Side-chain replacements in a minibinder against a Pseudofrankia CoA-binding protein

The starting design was a helical minibinder of 94 residues that lay against its target, a CoA-binding protein from Pseudofrankia, mainly through its first and third helices. All structures and binding effects described here were predicted by computation, and none was measured.

Target sequence: MTGARMVVAIGVRYGDDETVRSLLVDTETWAVVGLSDNRARTAYQIAHYLREHGKRVIPVHPSKAEFEGEPGYARVTDIPFKVDVVDVFVRSELAGPVVDDAIAAGAGALWLQLGVRDEAAAARAEKAGLRVVMDTCPKIEAHLANW

Starting design: MEEEKKKLKELLLERIERYMIILAIEIKKQYSSEELEKFIKKASKIEDLFKSVDPSNVEKIIKIDKFMSKFYNDFVYSENDEEQKEALEKFLKE

A model of the two together, with the target as the first chain:
Amino acid sequence: MTGARMVVAIGVRYGDDETVRSLLVDTETWAVVGLSDNRARTAYQIAHYLREHGKRVIPVHPSKAEFEGEPGYARVTDIPFKVDVVDVFVRSELAGPVVDDAIAAGAGALWLQLGVRDEAAAARAEKAGLRVVMDTCPKIEAHLANW
Amino acid sequence: MEEEKKKLKELLLERIERYMIILAIEIKKQYSSEELEKFIKKASKIEDLFKSVDPSNVEKIIKIDKFMSKFYNDFVYSENDEEQKEALEKFLKE
């Protein structure tokens, strides 16, 4: 197996610098899946980061916890308006249905957070026309790019 | 092919280091300084081990990546605080 095939097999191909930058700069509304009211969790830290950088953050979690004045939803498909980015903070094994919800909701992009890897789901989203970032943290990437 | 395996190792090292940054931040927020110190010590040993693996040993490189990715998922995306604590205890015990 060549190194290029191995890189593709583990999902490293999603998240080039141009795509990451375009999602961080040119989008407004992010549905953050896995965002509960637990302030110690990474999802909360990143949601707060996104809000500080001007994004509208819609919390999506079974608990329906609100986030900074935004009502919570149990699923992406429950959100009554189109979102630019679906940002996924769930275990890799649970990402598939969330990605399918993002596709069904007509989201512009899919962001699978650091550690979240589902190559088949990422491929389905790409085929459906979504821009895809995988296994990447927006706060780390913005810091490295000095944004 | 040798360049491709080296590039794979470099990319996975970058991912592992990012995992360790986020893990340390979350552990610092929720656990004792002693638990954080134990995490940093073990994480450093794993990083040193990864760096020492020849790029041609792709199987071992992927094995270390999968080990770290699984711990990251079990801890960062745990269902509740009890599962999160269990994941950390398992990781620190080895």

The binder's first helix ran from the target's N-terminal segment, past target L114 and I140, to target R41 and T42. On the third helix, Y77 lay against target F89, V90, R91 and V116 and hydrogen-bonded to the backbone of target L114. Nearby acidic side chains paired with target R41 and R91. Each variant was built on and compared with the reference, the best design up to that point. Replacements always refer to the binder.

Variant 1, L8→F + N73→S + Y77→R, was predicted to diminish binding greatly. It could not be placed reliably on the target, so its contacts were unknown. Arginine at 77 would bring a positive charge beside target R91, a plausible liability, although the lost N73 amide or the bulkier F8 may also have mattered.

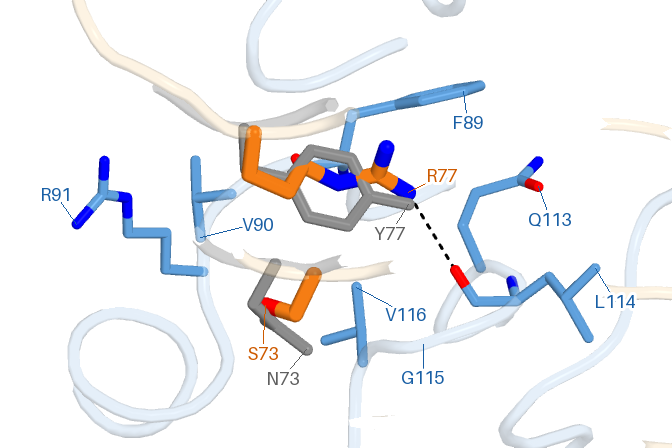
Y77→R and N73→S near target F89, V90, R91 and L114, with old side chains in gray, new ones in orange and target residues in blue. In every panel, a dashed line is a polar contact in that particular model; the description keeps to bonds found in a majority of the models.

Variant 2, E14→I + Y72→F + E79→D, was superior by the score and became the reference. F72 kept the tyrosine's packing on target L114 and G115, suggesting that the hydroxyl was dispensable. D79 formed a salt bridge with target R91, which the longer glutamate had only grazed, while position 14 made no stable contact in either form. The new ion pair was a possible source of the gain, but it was not tested alone.

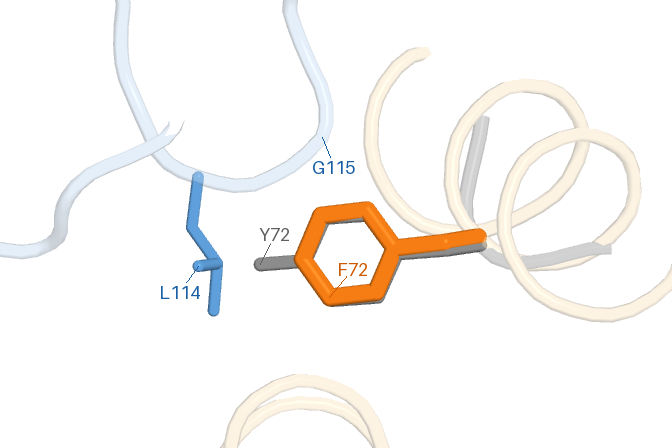
Y72→F beside target L114 and G115.

Variant 3, I22→M + K66→R + N73→S, was inferior by the score. The N73 amide had hydrogen-bonded to target S92 and to the backbones of S92 and G115, whereas the shorter serine reached only the S92 backbone. M22 lost contact with target T42. R66 paired with target E119 but also approached target R117, where repulsion may have offset that bridge.

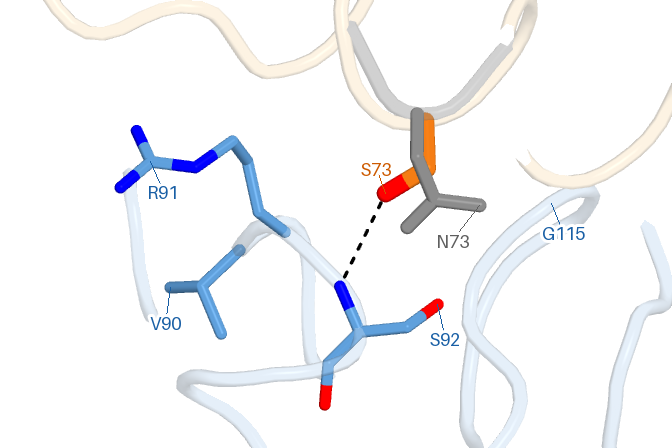
N73→S with target V90, R91, S92 and G115.

Variant 4, L8→F + N73→S + N80→D, was predicted to diminish binding. Serine again held target S92 but missed G115, which suggested that position 73 needed enough reach to join the two loops. F8 exchanged target V7 for I10, and the backbone hydrogen bond from position 80 to target R41 disappeared.

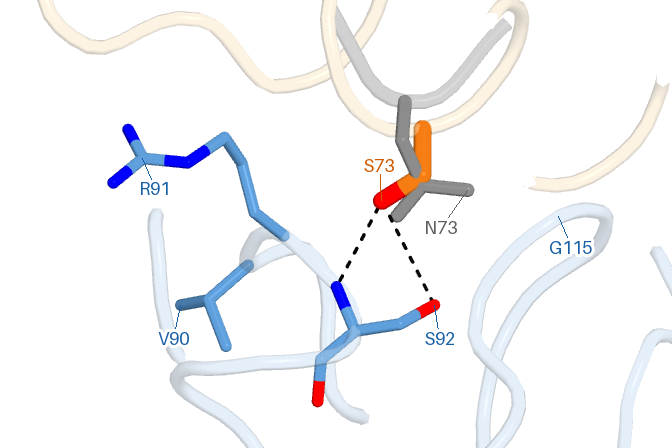
N73→S near target S92 and G115.

Variant 5, R18→E + Y19→I + Y77→A, proved inferior by the score. The binder shifted, and the small A77 retained only target V90 and R91 from the tyrosine's broad footprint. E18 could not pair with target E141 as arginine had, and I19 lost target G115 and the hydrogen bond to D135. Trimming both tyrosines probably left the surface around target L114 poorly covered.

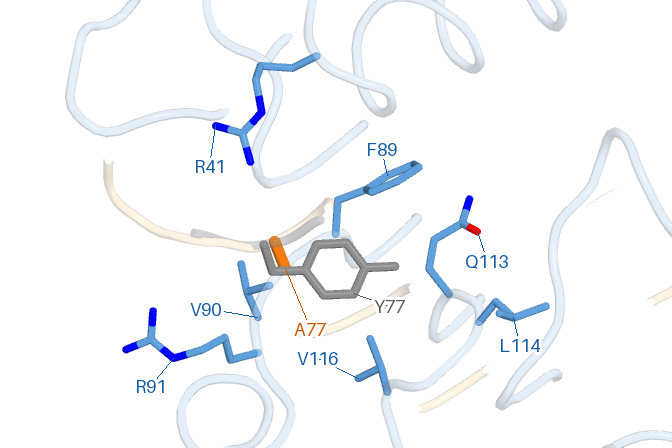
Y77→A among target F89, V90, R91, L114 and V116.

For variant 6, L12→V + D65→Y + V76→T, diminished binding was predicted. The shorter V12 of the binder no longer reached target I10. Y65 packed on target R117 and hydrogen-bonded to target D135, but gave up the aspartate's salt bridge to R117. Position 76 remained at the fringe of the interface, so the first two replacements seemed the likelier causes.

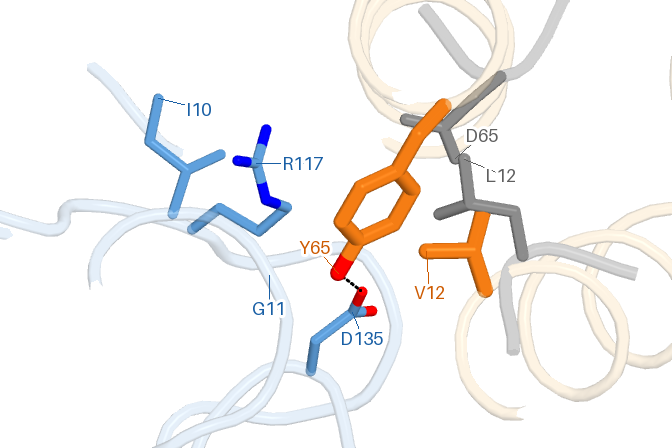
D65→Y and L12→V with target I10, G11, R117 and D135.

Variant 7, R18→Y + F72→Q + Y77→Q, was far inferior by the score. The pose moved, and Y18 touched target K139 and I140 without the former bridge to E141. Both glutamines still lay against the residues that the rings had covered, although Q77 lacked the tyrosine's hydrogen bonds. Polar amides were probably poor substitutes for rings on these largely nonpolar patches.

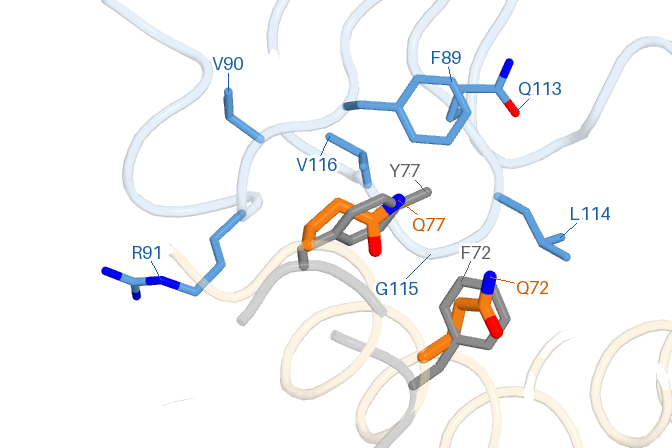
Y77→Q and F72→Q with target F89, V90, R91, L114, G115 and V116.

Variant 8, Y77→E + S78→W + Q84→E, was predicted to diminish binding sharply. No dependable arrangement of the complex emerged. A carboxylate would be costly to bury against target F89 and V116, and tryptophan could not reproduce the S78 hydroxyl's hydrogen bond to target R41. Either might have unseated the binder.

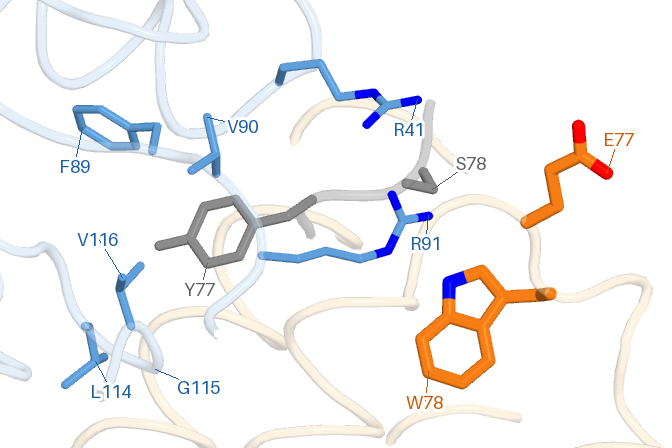
Y77→E and S78→W, laid onto the earlier design's pose, near target R41, F89, V90 and R91.

Variant 9, R18→K + E26→Y + D79→E, was inferior to the reference by the score. K18 preserved the bridge to target E141 but left I140. Y26 still hydrogen-bonded to target T42, yet lost the glutamate's bond to the T42 backbone and its bridge to target R41. E79 fell away from target R91, although binder D74 took up that pairing. Weaker anchoring on the two target arginines may have contributed.

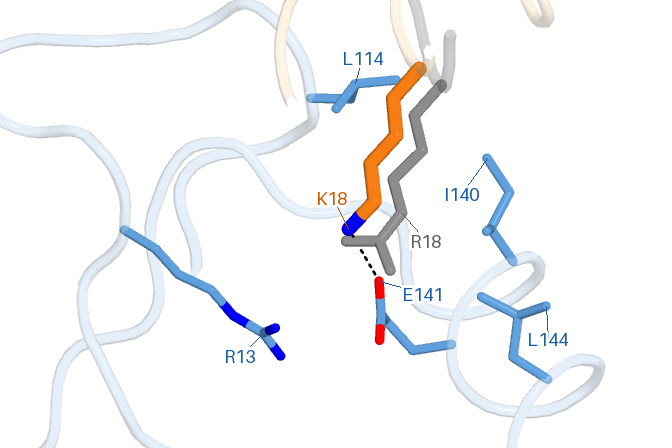
R18→K with target L114, I140 and E141.

Variant 10, I22→E + I25→E + I62→W, was roughly equivalent by the score, and the reference was retained. E22 hydrogen-bonded to target T42 and stayed against L114, perhaps compensating for lost packing on I140. E25 had no lasting contact, and W62 left target M6. These positions appeared tolerant, at least in combination.

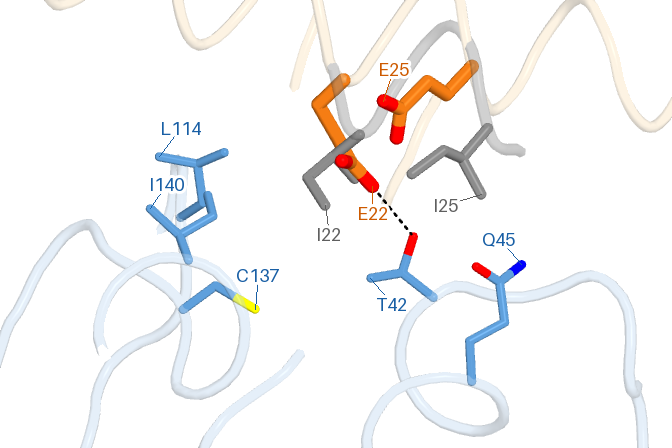
I22→E and I25→E with target T42, Q45, L114 and I140.

Variant 11, R18→W + I62→K + V76→T, was predicted to boost binding and became the reference. W18 packed on target I140, giving up the arginine's contact with L114 and its bridge to E141. T76 settled against target T42, K62 no longer touched the target, and binder R15 gained packing on L114. The broad indole may have suited the nonpolar I140, but no replacement could be credited alone, and the contacts explained the gain only partly.

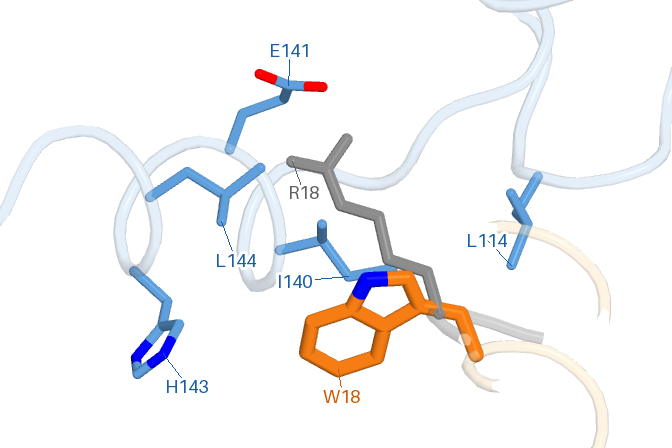
R18→W with target L114, I140, E141 and H143.

Variant 12, K7→R + L11→I + N73→E, was inferior by the score. Like serine before it, E73 held target S92 but lost the G115 backbone. It was long enough, but a carboxylate cannot donate a hydrogen bond as an amide can, which may explain the loss. I11 loosened from target V12, and position 7 stayed clear of the target.

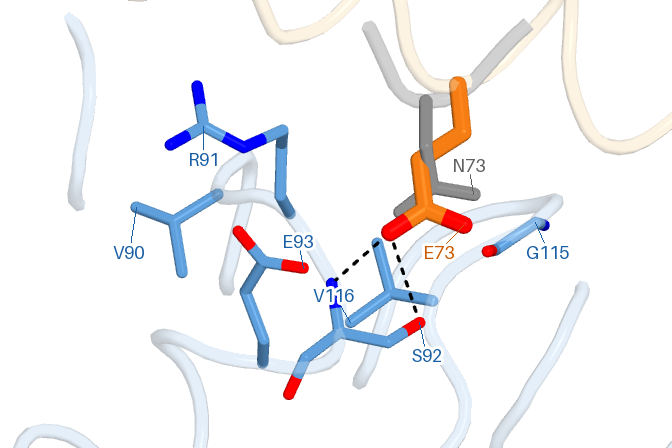
N73→E with target R91, S92, E93 and G115.

Variant 13, I22→M + K66→R + K70→D, was predicted to diminish binding substantially. M22 only brushed the surface where isoleucine had packed on target T42, and R66 sat near the like-charged target R117. D70 made no stable contact. These modest changes did not readily account for so large a decline.

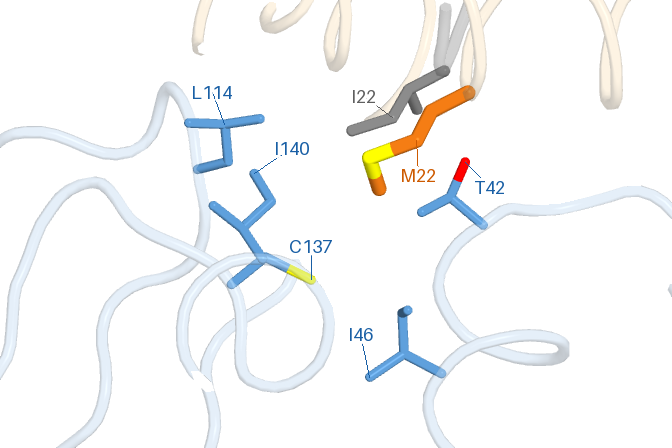
I22→M with target T42, I46, L114, C137 and I140.

Variant 14, K66→R + K70→D + Y77→L, was also far inferior by the score. L77 kept target F89, R91 and V116 but lost V90 and the hydrogen bond to the L114 backbone. Leucine could not be blamed alone, because K66→R + K70→D was shared with variant 13. That pair was therefore suspect, even though neither residue steadily touched the target here.

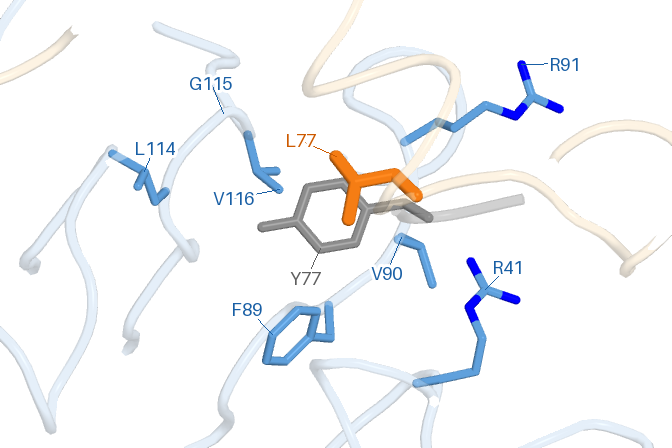
Y77→L among target F89, V90, R91, L114 and V116.

Diminished binding was predicted for variant 15, L12→F + Y19→W + E83→D. F12 gained packing on target G11 and V12, but W19 lost target G115, and the shorter D83 no longer bridged to target R91. Binder R15 also left target L114. The added bulk apparently did not repay these losses.

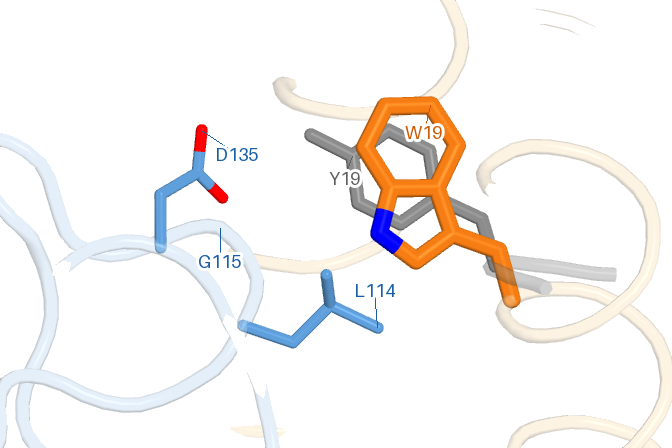
Y19→W with target L114, G115 and D135.

Variant 16, L11→K + Y77→M + D79→Y, left predicted binding essentially unchanged and was not carried forward. M77 covered the same four target residues as tyrosine, without the backbone hydrogen bond. Y79 exchanged the bridge to target R91 for packing on target G34, H61, P62, V90 and L94, and K11 moved from target V12 to G11. A long nonpolar chain thus seemed acceptable at 77, although the new Y79 contacts may have masked a cost.

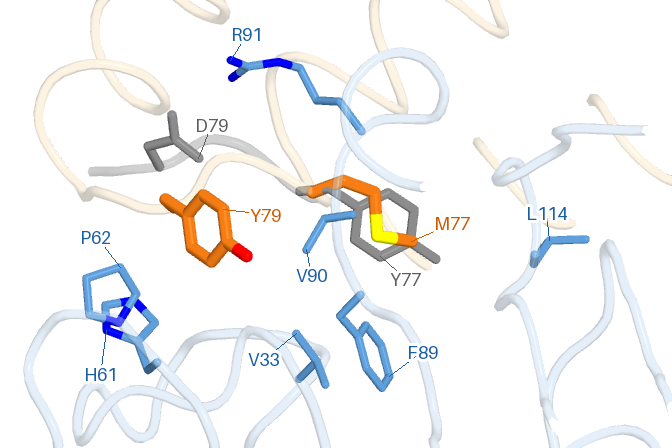
Y77→M and D79→Y with target H61, P62, F89, V90 and R91.

Variant 17, R15→V + Y77→D + S78→Y, was markedly inferior by the score. Its position on the target was unresolved. As in variant 8, an acid at 77 was combined with a bulky ring at 78. Valine also could not supply the R15 salt bridge to target D135 or its hydrogen bond to the target G11 backbone.

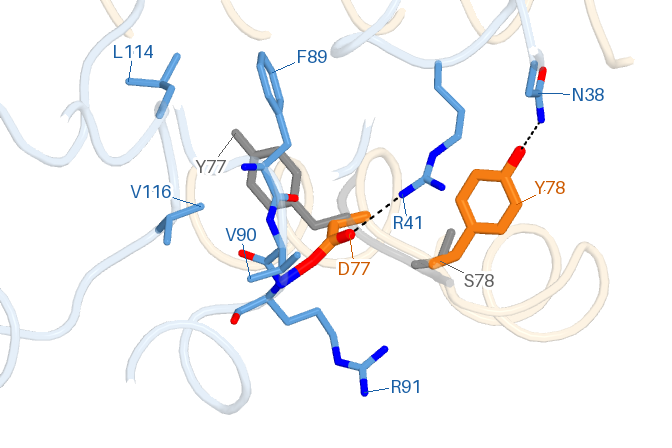
Y77→D and S78→Y near target R41, F89, V90 and R91.

Variant 18, L11→V + E26→K + S78→K, was predicted to diminish binding severely. K26 kept a hydrogen bond to target T42 but lost the bridge to target R41. K78 gave up the serine's bonds to R41 and lay close to target R91, while binder V11 moved to target V7. Adding positive charge beside two target arginines was the likeliest cause.

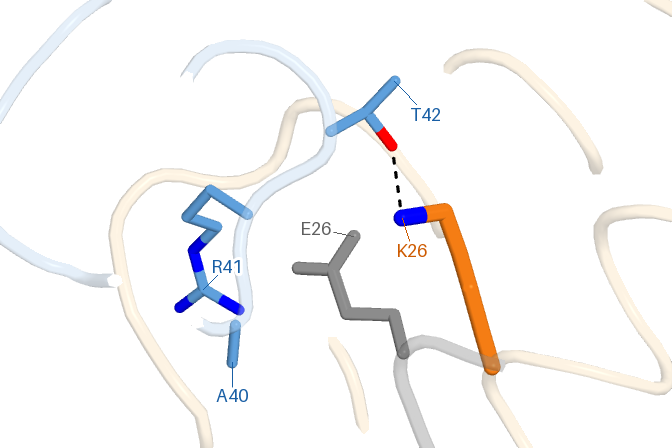
E26→K with target A40, R41 and T42.

The best design overall was variant 11, which carried E14→I + R18→W + I62→K + Y72→F + V76→T + E79→D. It was far superior to the starting design by the score, and its interface was modelled with confidence.

Final design: MEEEKKKLKELLLIRIEWYMIILAIEIKKQYSSEELEKFIKKASKIEDLFKSVDPSNVEKIKKIDKFMSKFFNDFTYSDNDEEQKEALEKFLKE

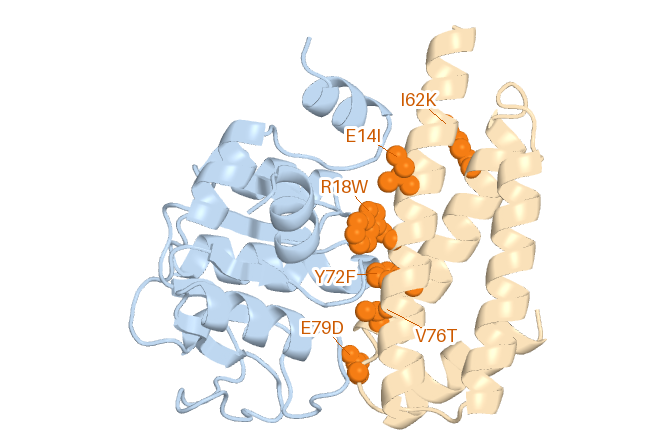
The whole final complex, with the target in pale blue, the binder in pale orange and side chains that differ from the start as orange spheres.

Although replacements were tested only in groups, the predictions favored a nonpolar center flanked by specific polar contacts. Binder position 77 needed a large, mostly nonpolar side chain against target F89, V90, R91 and V116, with tyrosine preferred and methionine tolerated in one combination. Y19 and F72 covered target L114 and G115, and W18 covered target I140. The N73 amide linked target S92 and G115, R15 paired with target D135, and the small S78 bonded to target R41. Acidic side chains suited the target's arginines, with E26 at R41 and D79 and E83 at R91. The predictions argued against small, charged or amide side chains at 77, bulky ones at 78, serine or glutamate at 73, the K66→R + K70→D pair, and added positive charge near target R41 and R91.